The target is an EF-hand domain-containing protein from Chromadorea, a class of nematodes, and the sequence may be just one domain of it. The binding site spans two loops, one around Asn21 and one around Asp56, along with neighbouring helices.

Target sequence: MSHFTEADLKKIYDANDVDGNGLFDLAETKKAYAQLGAHAKHIDNFEAEFNKRAKDGHISFDDFKHFAVLQ

The binder is an antibody Fv, starting from: VH: QVQLQQSGAELAKPGASVNLSCKASGYTFTTYAMHWVKQRPGQGLEWIGYIIPKSGKASYNQQFKDKATLTADKSSSTAYMQLSRLTYEDSSVYYCARRQYDEAVYTFLFDVWGTGTTVTVSS VL: DVLMTQIPLSLPVSLGDQASISCRSSQNLLDLDGNTALEWYLQKPGQSPKLLIYKASNRASGVPDRFSGSGSGTDFTLKISRVEAEDLGVYYCFQDLTDPRTFGSGTKLEIK

In silico complex, binder last:
Amino acid sequence: MSHFTEADLKKIYDANDVDGNGLFDLAETKKAYAQLGAHAKHIDNFEAEFNKRAKDGHISFDDFKHFAVLQ
Amino acid sequence: QVQLQQSGAELAKPGASVNLSCKASGYTFTTYAMHWVKQRPGQGLEWIGYIIPKSGKASYNQQFKDKATLTADKSSSTAYMQLSRLTYEDSSVYYCARRQYDEAVYTFLFDVWGTGTTVTVSS
Amino acid sequence: DVLMTQIPLSLPVSLGDQASISCRSSQNLLDLDGNTALEWYLQKPGQSPKLLIYKASNRASGVPDRFSGSGSGTDFTLKISRVEAEDLGVYYCFQDLTDPRTFGSGTKLEIK
Repeated sequence: MSHFTEADLKKIYDANDVDGNGLFDLAETKKAYAQLGAHAKHIDNFEAEFNKRAKDGHISFDDFKHFAVLQ
Repeated sequence: QVQLQQSGAELAKPGASVNLSCKASGYTFTTYAMHWVKQRPGQGLEWIGYIIPKSGKASYNQQFKDKATLTADKSSSTAYMQLSRLTYEDSSVYYCARRQYDEAVYTFLFDVWGTGTTVTVSS
Repeated sequence: DVLMTQIPLSLPVSLGDQASISCRSSQNLLDLDGNTALEWYLQKPGQSPKLLIYKASNRASGVPDRFSGSGSGTDFTLKISRVEAEDLGVYYCFQDLTDPRTFGSGTKLEIK
């Protein structure tokens, strides 16, 4: 059985990085998160979790790792 | 070459308003937040807030929320700061600064600053 | 608000001296990703600030290796191993952890 790795997550992240700047706003984060399927971390308040990590309304890939269950 | 070109010096009377501009070139204006910083003569730096040009959403240091209004015009790649109800304490140099995410080093940083606009409030 | 305290406010040196500047934050600057949100900037007279150090200890591109940053938590230090004339100006620490973003009060590096 394959594990969902950081590299797998990076592929999803890069596919959703339309501007190529390495940053996601809330809407982009929700869209990428929806693509994680079974690998999505359960989050009670998505906007609050985003806002804890965001700088200038944006998160990076390092922040996005905390939205996924990695093996 | 990334540049932030700030508008020229402003001389204003107490109670007036001024509009400062910061024209970006050499990158896609909507990619990064634009921050504004105040520096009084011979004093340190104060963070005013930022605007996200993509959405037009701004966020403010509470100390400046009734003083400064931040806007962005995507068609001209220009960020603006209006300072209202000017007092002598508003006499300062005002900088715009791009808050870039540098993917090579995985960090946010102020990588490009404007040259500053001097505002002088005088009777 | 996170208070950023710099010591000293003025630091007179001779060229070639080692210089050491302290910055203390009122809160731990470690973010949720394990990065320290502390930066150092130099402002030379008549110029805009310029980045020297990010994440407390990493030199920005083009910054000479005589500049080094250290520290964690709430206590940070910028060192210049041999001061050169182009190093003179005002040094600011800056926290990027939380709003309002805040700068230290500045340390003026000047010739004795």

Binder residues are marked HC (heavy chain) or LC (light chain), each numbered sequentially, and unmarked residues are the target's. All structures and outcomes here are a model's predictions, unverified by experiment.

Q: How does HC p.Tyr101Glu alter the way the binder recognises the target?

A: Predicted recognition worsens. In CDR-H3, the tyrosine rests against Leu23 and Ser60, whereas the glutamate variant has no reliable placement. A charged carboxylate is probably a poor substitute for a ring beside leucine.

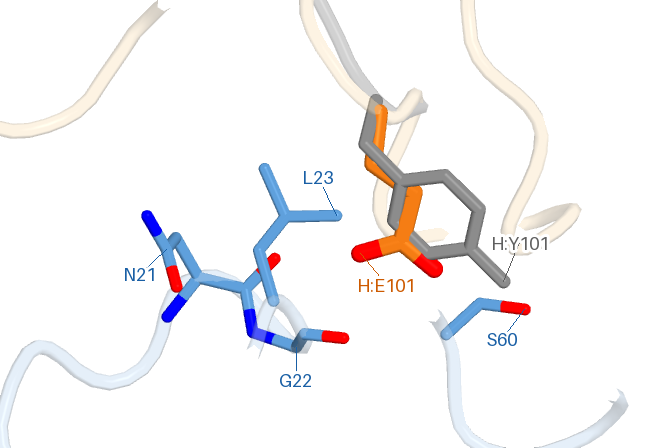
HC p.Tyr101Glu near Leu23 and Ser60, with the old side chain gray, the new one orange and target residues blue. Only one of the repeated predictions is pictured each time, with dashes for its possible hydrogen bonds; a bond that most other predictions lack is treated as absent in the text.

Q: Does the HC p.Tyr50Arg variant hold on more tightly?

A: Seemingly not; its modelled grip loosens. The CDR-H2 tyrosine lies against Asp56. Arginine could in principle pair with that acid, but the docking becomes uncertain, suggesting that shape matters here beyond charge.

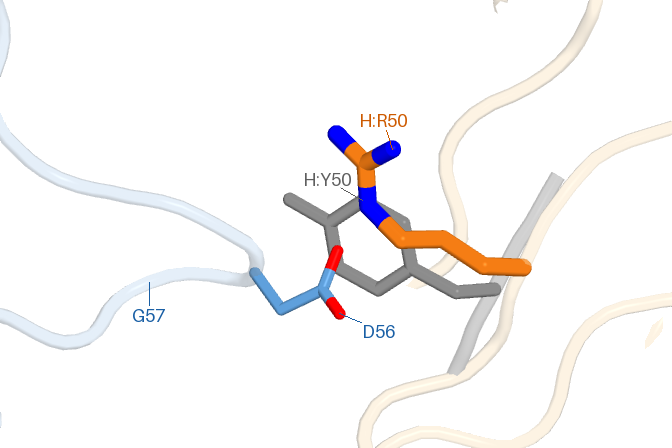
HC p.Tyr50Arg near Asp56 and Gly57.

Q: Briefly: HC p.Arg99Tyr and binding?

A: Impairs it, by prediction. This CDR-H3 arginine only grazes Asp56, yet with tyrosine no dependable arrangement emerges. So faint a contact explains little, though positive charge near the acid may help.

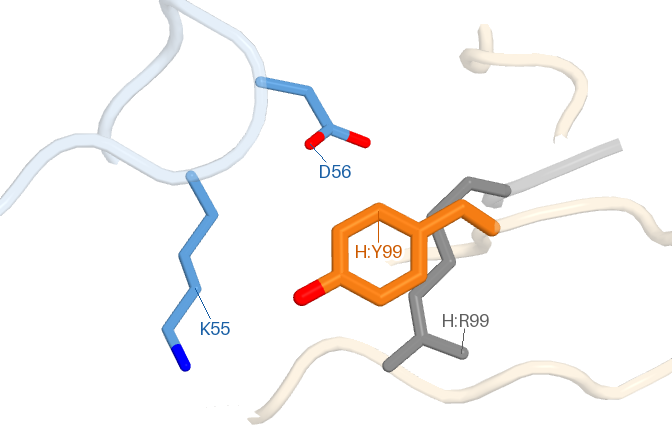
HC p.Arg99Tyr near Lys55 and Asp56.

Q: What do HC p.Thr31Tyr and LC p.Leu32Trp/p.Asp33Thr/p.Asn35Tyr together do to recognition?

A: Predicted recognition is about unchanged. HC Tyr31 keeps the Asn21 contacts and adds a hydrogen bond to the Asp19 backbone. LC Trp32 leaves Lys52, stays on Arg53, reaches His66 and hydrogen-bonds to Asp63.

LC Thr33 removes a like charge beside Asp63 but gives up an Arg53 salt bridge and a His66 hydrogen bond, while LC Tyr35 finds no lasting partner. Gains and losses may cancel, and the starting design remains the current lead.

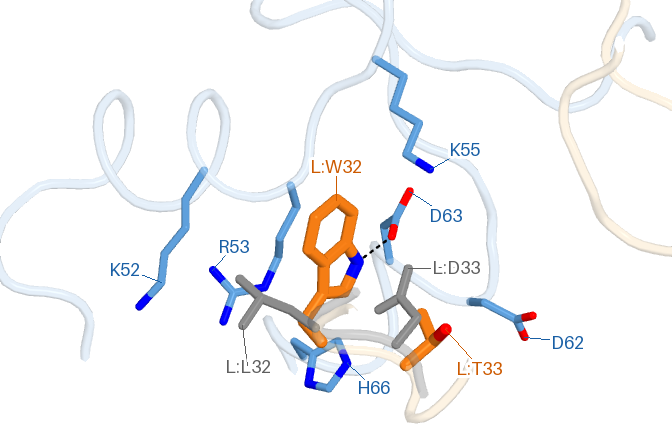
LC p.Leu32Trp/p.Asp33Thr near Lys52, Arg53, Asp63 and His66.

Q: Is the hold tighter with LC p.Asp96Arg?

A: Apparently not; the predicted hold weakens. The CDR-L3 aspartate forms a salt bridge with Lys55. Reversing its charge likely turns attraction into repulsion, and the model cannot place the variant with confidence.

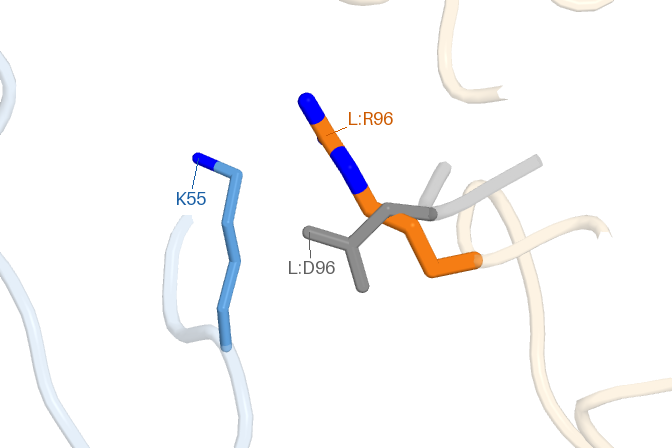
LC p.Asp96Arg near Lys55.

Q: In short, HC p.Glu103Met and binding?

A: Improves it, in the model. The CDR-H3 glutamate touches Asn21 and Gly22 and hydrogen-bonds to the Gly22 backbone, but sits close to the equally negative Asp17. Methionine keeps the packing and loses the bond. Relief from repulsion plausibly outweighs that loss, and this variant becomes the current lead.

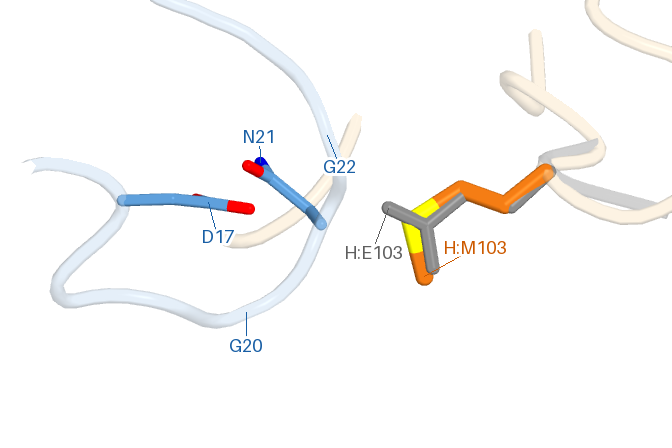
HC p.Glu103Met near Asp17, Asn21 and Gly22.

Q: How does HC p.Phe108Ala affect recognition?

A: Predicted recognition worsens sharply. The CDR-H3 phenylalanine nestles against Leu23 and Lys55, and with alanine the complex is poorly defined. A lone methyl group probably leaves too much of that space empty.

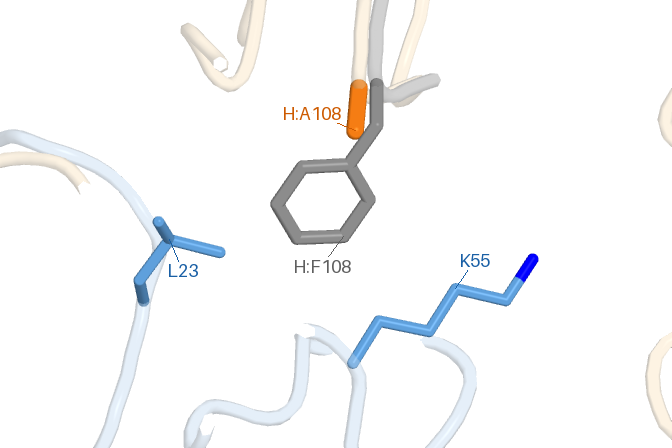
HC p.Phe108Ala near Leu23 and Lys55.

Q: Does combining HC p.Tyr50Ile/p.Ile52Pro with LC p.Leu32Asn/p.Arg101Lys tighten the grip?

A: Seemingly not; the computed grip loosens greatly. Originally, HC Tyr50 and LC Arg101 both engage Asp56, the latter through a salt bridge. HC Ile52 skims the same loop, and LC Leu32 leans on Lys52 and Arg53. The variant has no trustworthy fit, and no single mutation can be blamed.

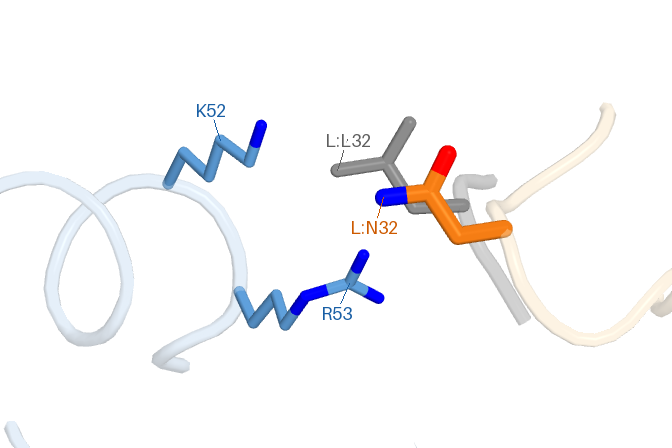
LC p.Leu32Asn near Lys52 and Arg53, with the variant laid onto the earlier design's pose.

Q: Briefly: LC p.Leu32Gln and binding?

A: It is predicted to suffer. With glutamine in CDR-L1, the binder's position is unresolved. Lysine and arginine have long hydrocarbon stems, so Lys52 and Arg53 may prefer leucine's greasy surface to a polar amide.

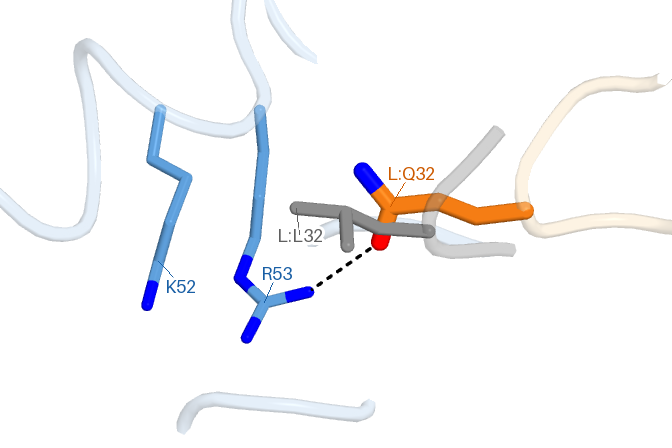
LC p.Leu32Gln near Lys52 and Arg53.

Q: How does HC p.Tyr106Lys change recognition?

A: Modelled recognition improves. This CDR-H3 tyrosine has no stable partner, while lysine forms a salt bridge with Asp62. Elsewhere, LC Asp31 loses its bridge to Lys55, LC Asp33 leaves Asp62, and HC Tyr101 leaves Gly22. The new charge pair appears worth those losses, and the variant becomes the current lead.

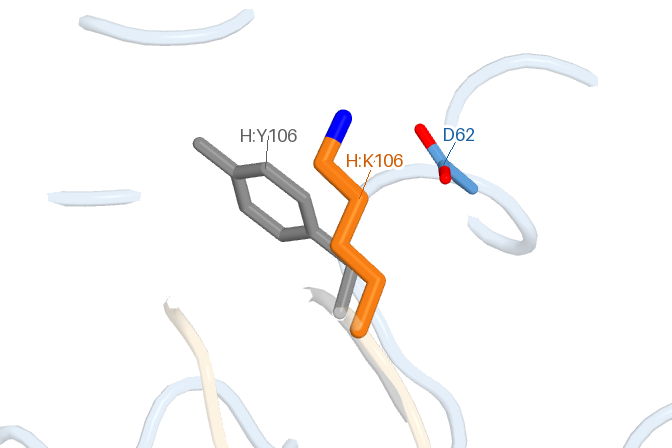
HC p.Tyr106Lys near Asp62.

Q: Does the variant with HC p.Thr31Gly/p.Tyr50His/p.Phe108Leu and LC p.Asp31Asn hold on more tightly?

A: Seemingly not; its predicted hold is far weaker. The three HC mutations alter contacts with Asn21, Asp56, and Leu23 and Lys55, respectively, while LC Asp31 by now only brushes Lys55. No convincing complex forms, and this step cannot separate the causes.

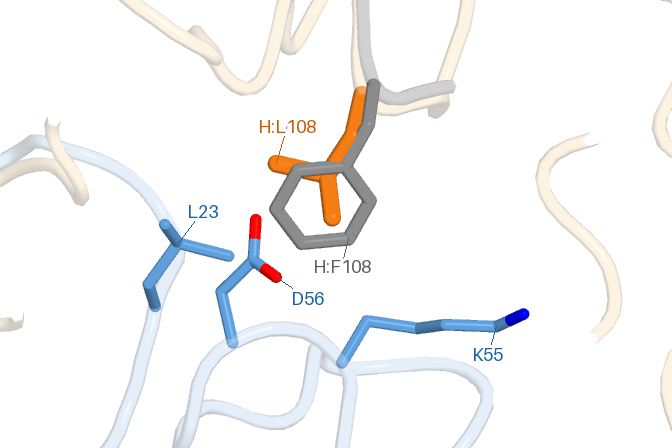
HC p.Phe108Leu near Leu23, Lys55 and Asp56.

Q: In short, HC p.Thr31Ser and binding?

A: No clear effect is predicted. This CDR-H1 position keeps its backbone hydrogen bond to Asn21, which needs no particular side chain. Serine loses the packing there, but HC Tyr32 gains contact with Leu23. The current lead stays.

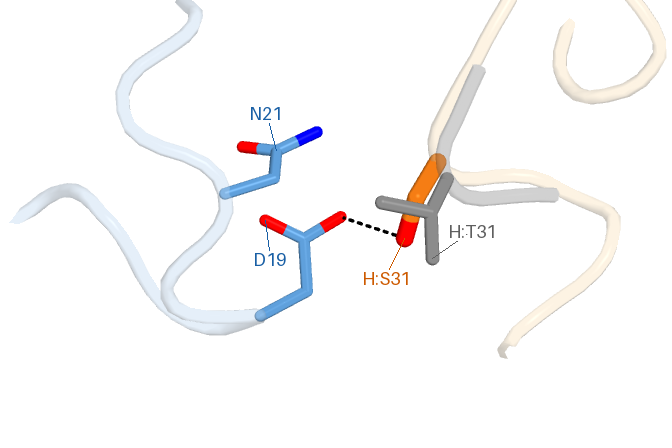
HC p.Thr31Ser near Asp19 and Asn21.

Q: How does HC p.Ile52Tyr alter recognition?

A: Predicted recognition worsens. The CDR-H2 isoleucine lightly touches Asp56, Gly57 and His58, whereas tyrosine presses against His58 and hydrogen-bonds to it. These added contacts do not explain the decline.

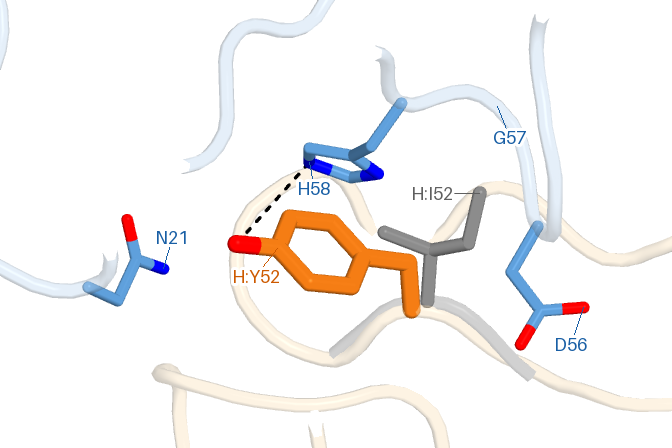
HC p.Ile52Tyr near Asp56, Gly57 and His58.

Q: Does HC p.Thr107Ala give a firmer grip?

A: Seemingly not; the modelled grip stays similar. Neither side chain at this CDR-H3 position makes sustained contact with the target, so there is probably little to gain or lose. The mutation is not kept.

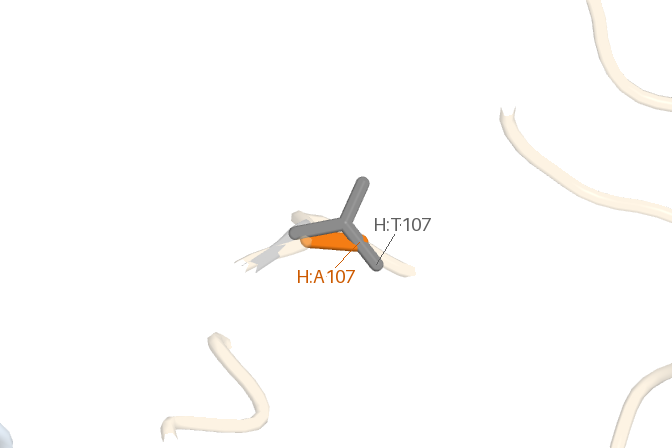
HC p.Thr107Ala, with no target residue close enough to draw.

Q: Briefly: LC p.Asp31Ile/p.Leu32Val/p.Ala37Ser/p.Arg101Gln and binding?

A: Impairs it severely, by prediction. LC Asp31 and LC Ala37 merely skirt Lys55, but LC Leu32 meets Lys52 and Arg53, and neutral glutamine cannot replace the LC Arg101 salt bridge to Asp56. Any of these changes may contribute, and the docking is too uncertain to tell.

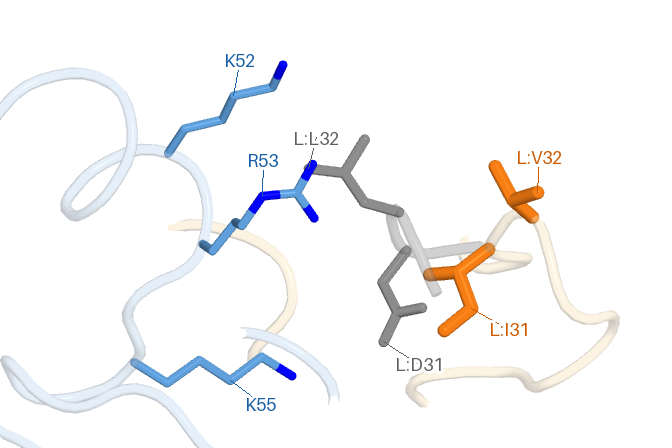
LC p.Asp31Ile/p.Leu32Val near Lys52, Arg53 and Lys55, with the variant laid onto the earlier design's pose.

Q: What does HC p.Tyr50His do to recognition on its own?

A: Computed recognition worsens. Histidine still lies against Asp56, and HC Ile52 now does too, so the contacts offer no clear reason. Since arginine also falls short here, tyrosine's broad ring may simply fit best.

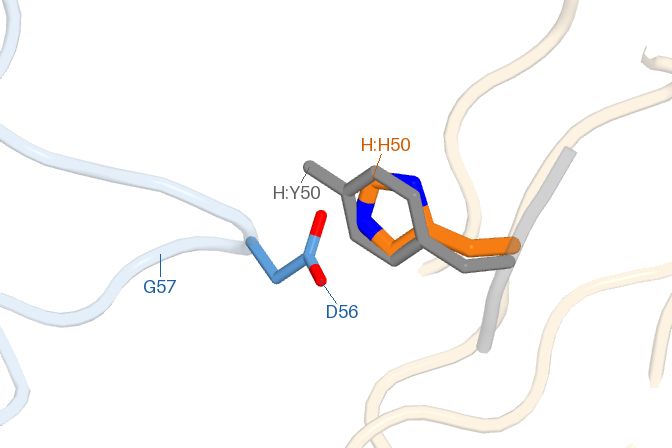
HC p.Tyr50His near Asp56 and Gly57.

Q: Does the HC p.Thr31Ser/p.Ile52Leu/p.Gln100Phe/p.Phe108Leu variant hold on more tightly?

A: Seemingly yes, in the model, and it becomes the current lead. HC Leu52 settles against Asp56 and His58, which isoleucine only skimmed. HC Ser31 retains both Asn21 contacts, and HC Leu108 keeps Lys55 while releasing Leu23. HC Phe100, like the glutamine before it, has no regular partner, and HC Tyr101 regains Gly22.

The serine made little difference alone and the other mutations are not isolated, so credit goes to the set. Leucine at HC 108 is evidently tolerated in this company.

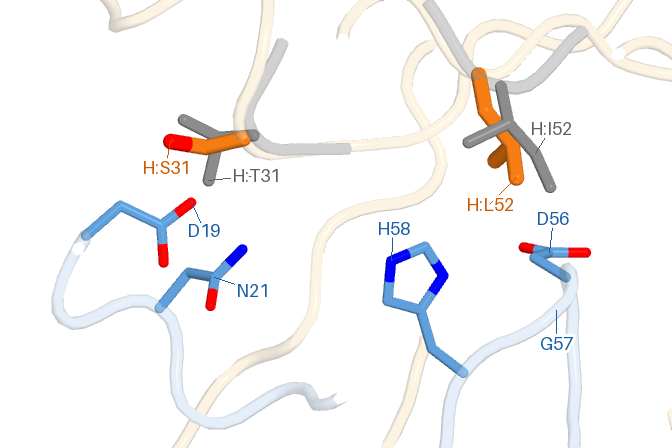
HC p.Thr31Ser/p.Ile52Leu near Asn21, Asp56 and His58.

Q: In short, HC p.Arg99Ser with LC p.Asp31His/p.Ala37Tyr/p.Arg101Lys, and binding?

A: Predicted binding falls steeply, and the binder has no credible placement. Both arginines near Asp56 are replaced, including its salt-bridge partner, and rings arrive at two positions that only brushed Lys55. Lost pairing or crowding could be responsible. The current lead stands.

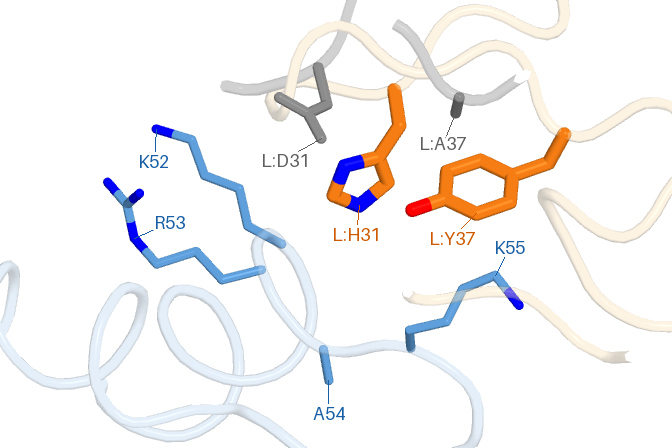
LC p.Asp31His/p.Ala37Tyr near Arg53, Ala54 and Lys55.

The best design overall carries HC p.Thr31Ser/p.Ile52Leu/p.Gln100Phe/p.Glu103Met/p.Tyr106Lys/p.Phe108Leu, with LC unchanged. It is predicted to bind far better than the start, through a confidently modelled interface.

Final sequence: VH: QVQLQQSGAELAKPGASVNLSCKASGYTFTSYAMHWVKQRPGQGLEWIGYILPKSGKASYNQQFKDKATLTADKSSSTAYMQLSRLTYEDSSVYYCARRFYDMAVKTLLFDVWGTGTTVTVSS VL: DVLMTQIPLSLPVSLGDQASISCRSSQNLLDLDGNTALEWYLQKPGQSPKLLIYKASNRASGVPDRFSGSGSGTDFTLKISRVEAEDLGVYYCFQDLTDPRTFGSGTKLEIK

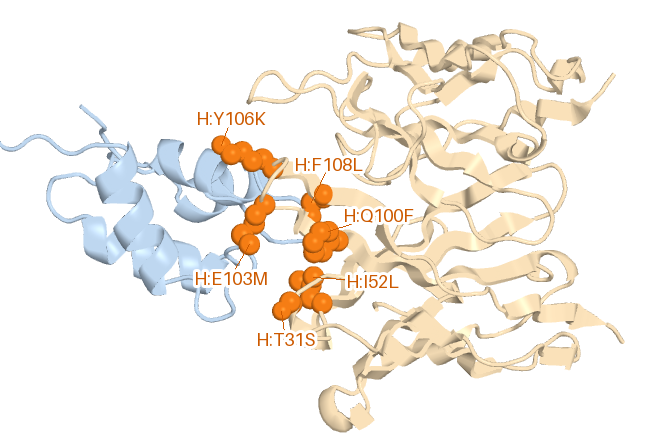
The whole final complex, with the target pale blue, the binder pale orange and side chains that differ from the start as orange spheres.

What, then, does this target want? The predictions favor matching its charges: LC Asp96 for Lys55, LC Arg101 for Asp56, and HC Lys106 for Asp62. HC Lys54 also pairs with Asp19 and Glu28, and HC His35 hydrogen-bonds to Asp56, though neither is varied here. Around Asp56, they favor keeping HC Tyr50 and HC Arg99, with leucine a plausible fit at HC 52.

They also favor uncharged packing: HC Tyr101 on Leu23, HC Met103 on Asn21 and Gly22, and sizeable hydrophobic side chains at HC 108 and LC 32, against Lys55 and Lys52. HC 31 holds Asn21 through its backbone and accepts threonine or serine.

The predictions argue against acids at HC 101 and HC 103, arginine facing Lys55 from LC 96, alanine at HC 108, glutamine at LC 32 and tyrosine at HC 52. Every combination replacing LC Arg101 also fares much worse, so although it is never changed alone, they favor leaving it in place.